A binder to this site on the DUF4265 domain-containing protein from Pontibacter faces a mixed surface. Aromatic and aliphatic side chains lie among acidic and basic ones, spread over strands and loops, so covering the nonpolar groups also means accommodating the charges beside them. All structures and outcomes here are computed, so each change in binding is a prediction rather than a measurement.

Target sequence: MKKIIFKFWNDILDEDYVERVWAEPIDEEKGHYKIDNIPYFVTSYSDGDVVRVENEFEELVVKELIKPSGNTTINIIFFECANKQGVLDKLTSFGCEYEGMENFITGYYSVNVPEAVDYKPIYKLLNELELAEQLSFREA

Starting antibody Fv: VH: QVQLVQSGAEVRKPGASVKVSCKASGDTSSGLIYSWVRQAPGQGLEWMGSIFPTFGAAAYAQKFQGRVTITADESTSTAYMELSSLRSEDTAIYYCAREDGLGFPFESWGKGTLVTVSS VL: DIQMTQSPSTLSASIGDRVTITCRASEGIRKYLAWYQQKPGKAPKLLIYKASSLQSGAPSRFSGSGSGTDFTLTISSLQPDDFATYYCQQDLRLPYTFGGGTKLEIK

In silico complex, binder last:
């Protein structure tokens, strides 16, 4: 298990950002690593994706997607009025996993929707809650 | 490797406050979290709180909520922990530690700062 | 809060022995578990991360295993330098919590 890093413009923060994720080596000579956690901010990458890295100053920096996992990453920010735990429990009942930013960004969660999980009821739930001003969400 | 250099030992009376510093040398990129972990004599490790300087946000263990303040100065790559209303049971070694984001271990540790609280 | 229960609290063993220390989480933490070694008068030092990955510079006689709630640190052949206290820690969720420690005494 190795740390790999993304360097990108973070649209949520409106700044350049460095995000680190765990990854499993697939082919170290080719620089291929499989992502092994749910990204918090970087877009267009998900848990289980195979990526190519390059060594930059002793850091493994992601350069391109090699093989998509088929998983979808959703970022959610719950507003104070929301039943946050109820929504998170429902997402896990659909088969999703999630990770939160704790008190560093209150109400911010990153959700992994596995390829095998039906996305339609998840989108419907989140869209209804967004229209009701309970949360905001994006597909990463 | 990052080195975390902590301020020197402190002696305080009950009811006073103490502020311990932790200066990072080396990598100061975004996305890093600084934490404070204490160890009373003969006891185990106890997480006190952390700061994520990128967000200007700190999180605290419930036990210390209201008595501890953790801050960071990005211009000097220094984190601070201030503990107020000191009691004799606050006598401990206070470590700073760093992690590469949530879900990463404490890979780098300072050498610790002994704080002694006695009458 | 996730409680981390570590056993044994003290362990005496001979040089060359295979040593096993266990750690149990009160709820599932997947593989977000670290092991630290602490020698008297020194800061803790990371040995194992992500339950089973050996930290750079740690001796290969150390290994970690487990997932979910039950985790094990193993020393395959105990050496004199391994006299220390060992802590497990979950890093899945705040508050971060440590096991109570295992003091390893070498006979």
């Amino acid at each position: 298990m190795k740390k790999i890093i993304f360097k990108f413009w973070n649209d949520i923060l409106d700044e350049d950002y460095v995000e680190r994720v765990w990854a499993e080596p697939i082919d170290e000579e080719k620089g291929h690593y499989k992502i092994d956690n749910i990204p918090y901010f970087v877009t267009s990458y998900s848990d289980g994706d195979v990526v190519r890295v390059e060594n930059e100053f002793e850091e493994l920096v992601v350069k391109e997607l090699i093989k998509p996992s088929g998983n979808t990453t959703i970022n959610i920010i719950f507003f104070e009025c929301a039943n946050k735990q109820g929504v998170l429990d429902k997402l896990t009942s659909f088969g999703c996993e999630y990770e939160g930013m704790e008190n560093f960004i209150t109400g911010y969660y990153s959700v992994n929707v596995p390829e095998a999980v039906d996305y339609k009821p998840i989108y419907k739930l989140l869209n209804e809650l967004e229209l009701a001003e309970q949360l905001s969400f994006r597909e990463a | 490797q990052v080195q975390l250099v902590q301020s020197g030992a402190e002696v305080r009376k009950p009811g006073a406050s103490v502020k311990v510093s932790c200066k990072a040398s080396g990598d100061t990129s975004s996305g890093l979290i600084y934490s404070w972990v204490r160890q009373a004599p003969g006891q185990g490790l106890e997480w006190m709180g952390s700061i994520f300087p990128t967000f200007g946000a700190a999180a605290y263990a419930q036990k210390f909520q209201g008595r501890v303040t953790i801050t960071a100065d990005e211009s000097t790559s220094t984190a601070y922990m201030e503990l107020s209303s000191l009691r004799s049971e606050d006598t401990a070694i206070y470590y700073c530690a760093r992690e590469d984001g949530l879900g990463f271990p404490f890979e780098s540790w300072g050498k610790g700062t002994l704080v002694t609280v006695s009458s | 809060d996730i409680q981390m229960t570590q056993s044994p609290s003290t362990l005496s063993a001979s040089i060359g022995d295979r040593v096993t220390i266990t750690c149990r989480a009160s709820e599932g933490i997947r593989k977000y578990l670290a092991w630290y070694q602490q020698k008297p008068g020194k800061a803790p030092k990371l040995l194992i991360y992500k339950a089973s990955s050996l930290q750079s510079g740690a001796p290969s006689r150390f290994s970690g295993s487990g997932s979910g709630t039950d985790f094990t640190l193993t020393i395959s052949s105990l050496q004199p330098d391994d006299f220390a206290t060992y802590y497990c820690q979950q890093d899945l969720r705040l508050p971060y919590t440590f096991g109570g420690g295992t003091k390893l005494e070498i006979k």

Numbering is sequential along each chain and follows no antibody scheme. Binder residues carry the label VH or VL, and unlabelled residues belong to the target.

The first variant carries VH S30R in CDR-H1, where the serine backbone hydrogen-bonds to target R20. Predicted affinity is essentially unchanged, and serine stays. The arginine keeps the backbone bond and adds a salt bridge to E15, whose benefit may be offset by the cost of desolvating and ordering a long side chain.

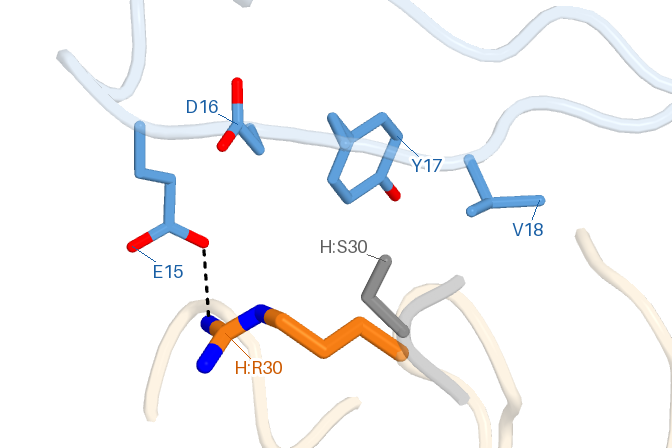
VH S30R near target E15, D16, Y17 and V18, with the old side chain in gray, the new one in orange and target residues in blue. Dashes in these pictures mark polar contacts in a single prediction; only those that persist from model to model count as bonds in the text.

VH F52L replaces a CDR-H2 phenylalanine that rests against target M101 and F104. Predicted affinity increases, making this the best design so far. Leucine retains the contact with F104, while both it and VH F55 lose touch with M101. The lost contacts do not explain the gain, though a smaller hydrophobic group may fit more easily beside F104.

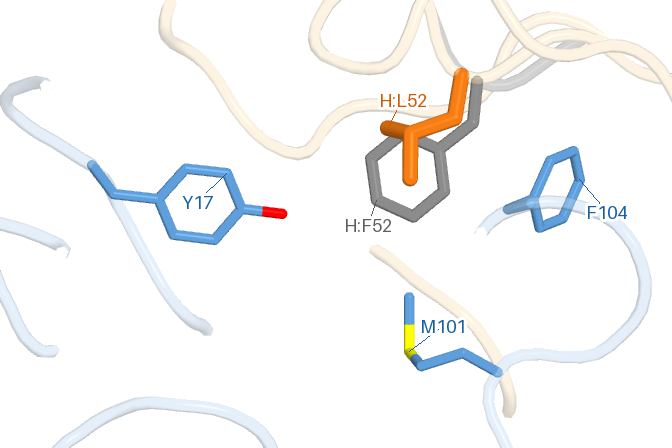
VH F52L with target Y17, M101 and F104.

In this design, VH S30 lies against Y17 and hydrogen-bonds to the backbone of V18, besides its own backbone bond to R20. With VH S30G, predicted affinity falls sharply. Only the R20 bond survives, and VL L94 loses its contacts with E102. Serine and arginine can each offer the target a polar side chain, whereas glycine offers none and may also loosen the loop.

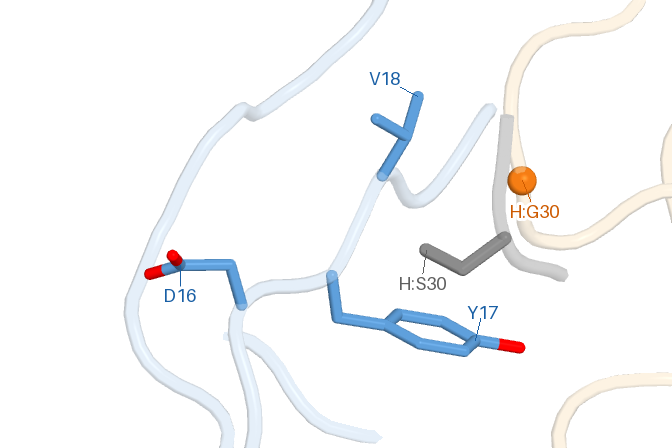
VH S30G with target D16, Y17 and V18.

VH D100W alters a CDR-H3 aspartate that sits against K3 and R20 and forms a salt bridge with K3. The swap is predicted to diminish binding. Tryptophan touches both residues but cannot pair with their charges, which probably accounts for the decline. Some contacts elsewhere also disappear, including a hydrogen bond from VH S29 to R20.

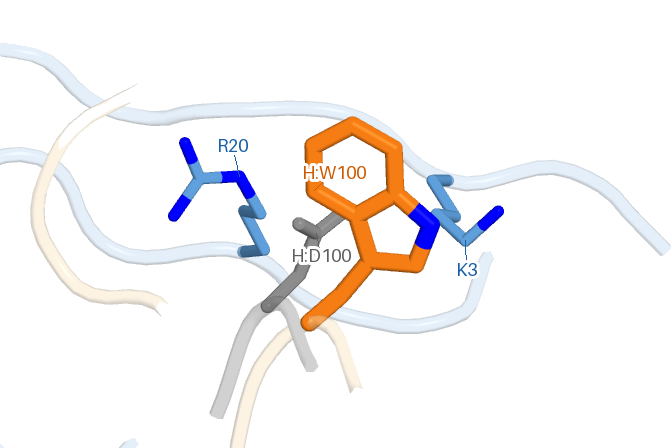
VH D100W with target K3 and R20.

Further along CDR-H3, VH F104 contacts target K3, R20, V21 and W22. Under VH F104I, predicted affinity decreases greatly, and the complex can no longer be modelled with confidence. A branched aliphatic group presumably cannot cover this stretch of strand as the flat ring does.

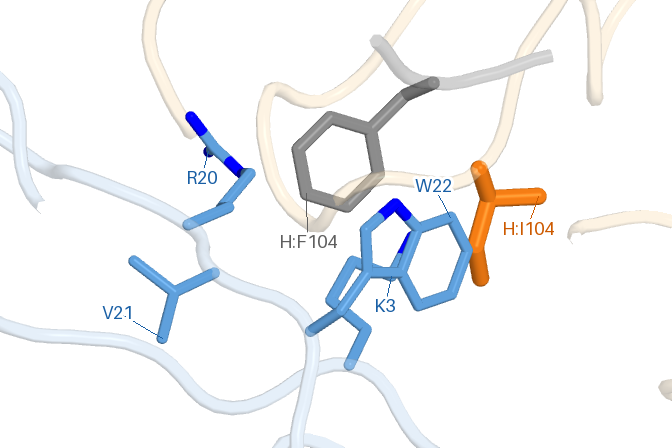
VH F104I, laid onto the earlier design's pose, with target K3, R20, V21 and W22.

VH I33V removes one methylene from a CDR-H1 residue that presses on target F104. The result is a steep fall in predicted affinity. Valine only grazes the ring, suggesting that this contact depends on the full reach of isoleucine.

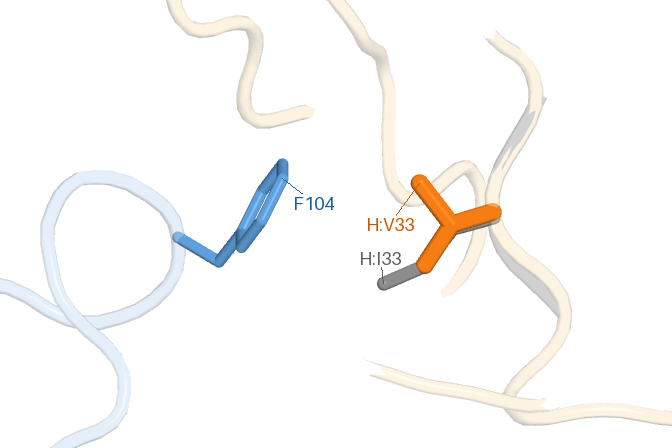
VH I33V with target F104.

The next variant combines VH D100R, VL Y49A and VL L94Y. The aspartate pairs with K3, the framework tyrosine touches W22 and hydrogen-bonds to the M1 backbone, and the CDR-L3 leucine contacts E102 and F104, with a backbone bond to E102. Together the swaps are predicted to diminish binding severely. Arginine gains a backbone bond to R20 but brings positive charge close to both K3 and R20. Alanine keeps the W22 contact without the M1 bond, and the new tyrosine trades E102 for N103. VH S50 and VH A59 also lose touch with target F104. Charge repulsion is a plausible contributor, but no single swap can be blamed.

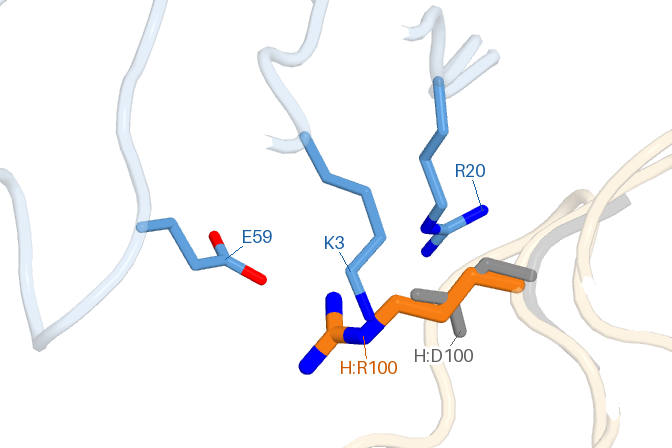
VH D100R with target K3, R20 and E59.

VH L102E puts a carboxylate in place of a CDR-H3 leucine that nestles against target M101, E102 and F104. Predicted affinity falls far below that of the best design so far, and no reliable binding geometry emerges. The charge would probably be partly buried against nonpolar groups and close to the acidic E102.

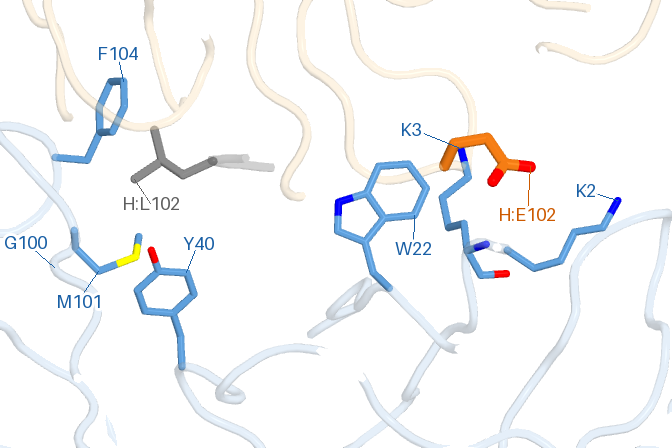
VH L102E, laid onto the earlier design's pose, with target K2, K3, W22, Y40, G100, M101 and F104.

VH L52D changes the leucine that contacts target F104. Predicted affinity decreases sharply, leaving the placement of the antibody uncertain. Aspartate resembles leucine in shape, but shedding its water to lie against an aromatic ring is likely to be costly.

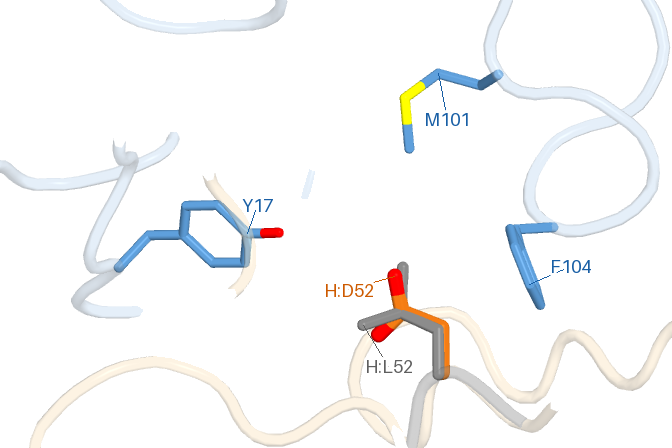
VH L52D, laid onto the earlier design's pose, with target Y17, M101 and F104.

VH L52G removes the same leucine's side chain from beside target F104 altogether. Predicted affinity again drops steeply, with no dependable model of the complex. The four residues seen here suggest a need for nonpolar bulk, which leucine supplies better than phenylalanine.

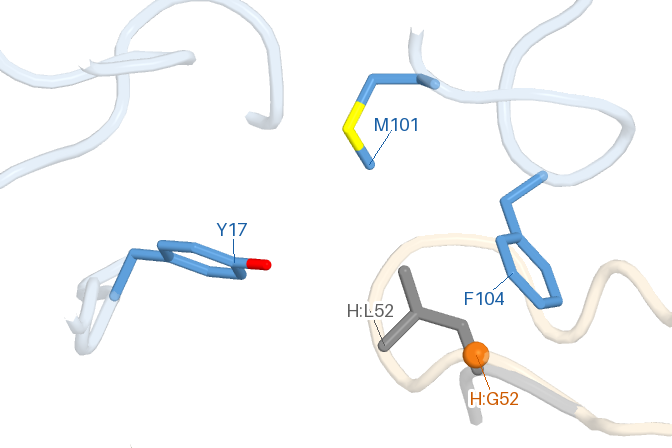
VH L52G, laid onto the earlier design's pose, with target Y17, M101 and F104.

VH G103K adds a side chain to a CDR-H3 position whose backbone hydrogen-bonds to W22. This swap is predicted to boost binding and is carried forward. Lysine preserves that bond, lies along target E99 and forms a salt bridge with it. The gain probably comes from reaching this acid without disturbing the backbone contact.

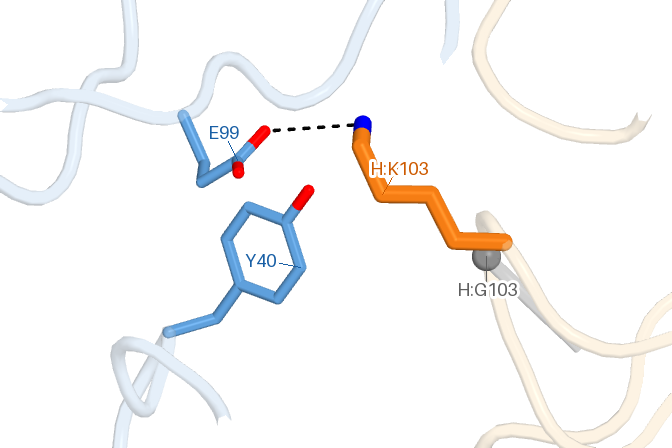
VH G103K with target Y40 and E99.

Another variant joins VH S50D, VH F104L and VL L94R. VH S50 touches target F104, VH F104 spans K3 and R20 through W22, and VL L94 contacts target E102 and F104. Predicted affinity decreases greatly, and the modelled arrangement is too uncertain to assign contacts. Placing charges beside the target's ring and removing the binder's ring could both be harmful, but their effects cannot be separated.

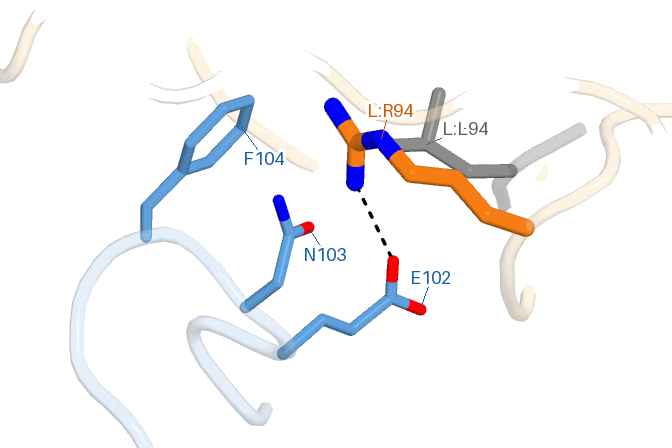
VL L94R with target E102, N103 and F104.

VH L32Y, VH T54S and VH E99N are introduced together. The leucine touches R20, the threonine touches Y17, and the glutamate has no persistent target contact. Predicted affinity rises, and all three swaps are kept. Tyrosine lies against R20, serine just brushes L13, E15 and Y17, and asparagine still makes no lasting contact. VL Y32 gains a hydrogen bond to N37, while VH S29 loses its contact with V18 and VL L94 its backbone bond to E102. An aromatic ring can pair well with arginine, but the improvement cannot be credited to any one swap.

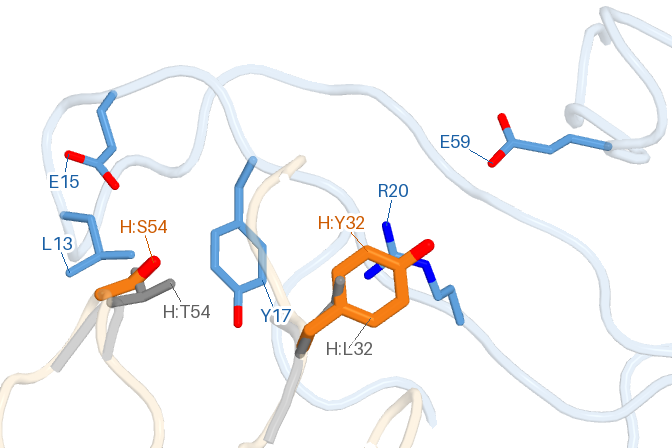
VH T54S and VH L32Y with target L13, E15, Y17, R20 and E59.

VH D100Q replaces the aspartate that touches R20 and pairs with K3 by a neutral amide. Predicted affinity falls. Glutamine still touches both residues and hydrogen-bonds to K3, but the salt bridge is gone, as is the one between VH E107 and K3. As with tryptophan, contact alone appears not to substitute for negative charge.

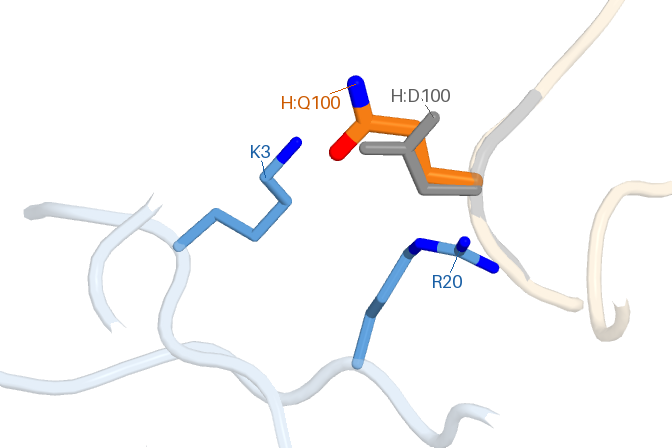
VH D100Q with target K3 and R20.

The best design overall carries VH L32Y, VH F52L, VH T54S, VH E99N and VH G103K, with VL unchanged. Its predicted affinity is far higher than that of the starting design, and its interface is modelled with confidence.

Final design: VH: QVQLVQSGAEVRKPGASVKVSCKASGDTSSGYIYSWVRQAPGQGLEWMGSILPSFGAAAYAQKFQGRVTITADESTSTAYMELSSLRSEDTAIYYCARNDGLKFPFESWGKGTLVTVSS VL: DIQMTQSPSTLSASIGDRVTITCRASEGIRKYLAWYQQKPGKAPKLLIYKASSLQSGAPSRFSGSGSGTDFTLTISSLQPDDFATYYCQQDLRLPYTFGGGTKLEIK

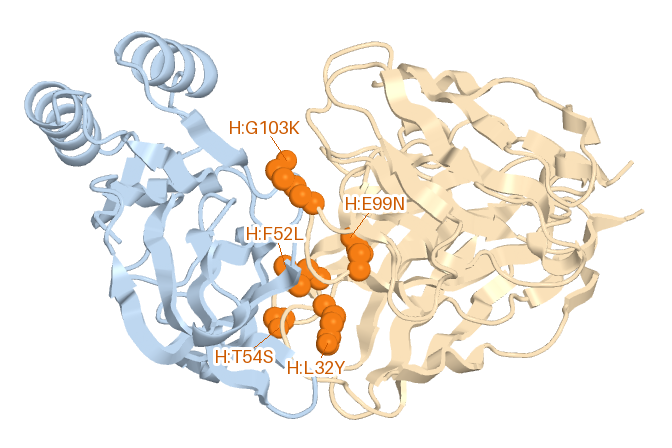
The whole final complex, with the target in pale blue, the binder in pale orange and side chains that differ from the start as orange spheres.

The predictions favor close nonpolar packing around target F104, supplied by isoleucine at VH 33 and leucines at VH 52 and VH 102, and an aromatic ring at VH 104 against K3, R20, V21 and W22. Around these contacts they favor complementary charge, with aspartate at VH 100 for K3 and lysine at VH 103 for target E99. A polar side chain suits VH 30, while the tyrosine at VH 32 is supported only in combination with VH S54 and VH N99. The changes to avoid are putting acids at VH 52 or VH 102, shortening VH I33, placing glycine at VH 30 or VH 52, making VH F104 aliphatic, and giving up the negative charge at VH 100.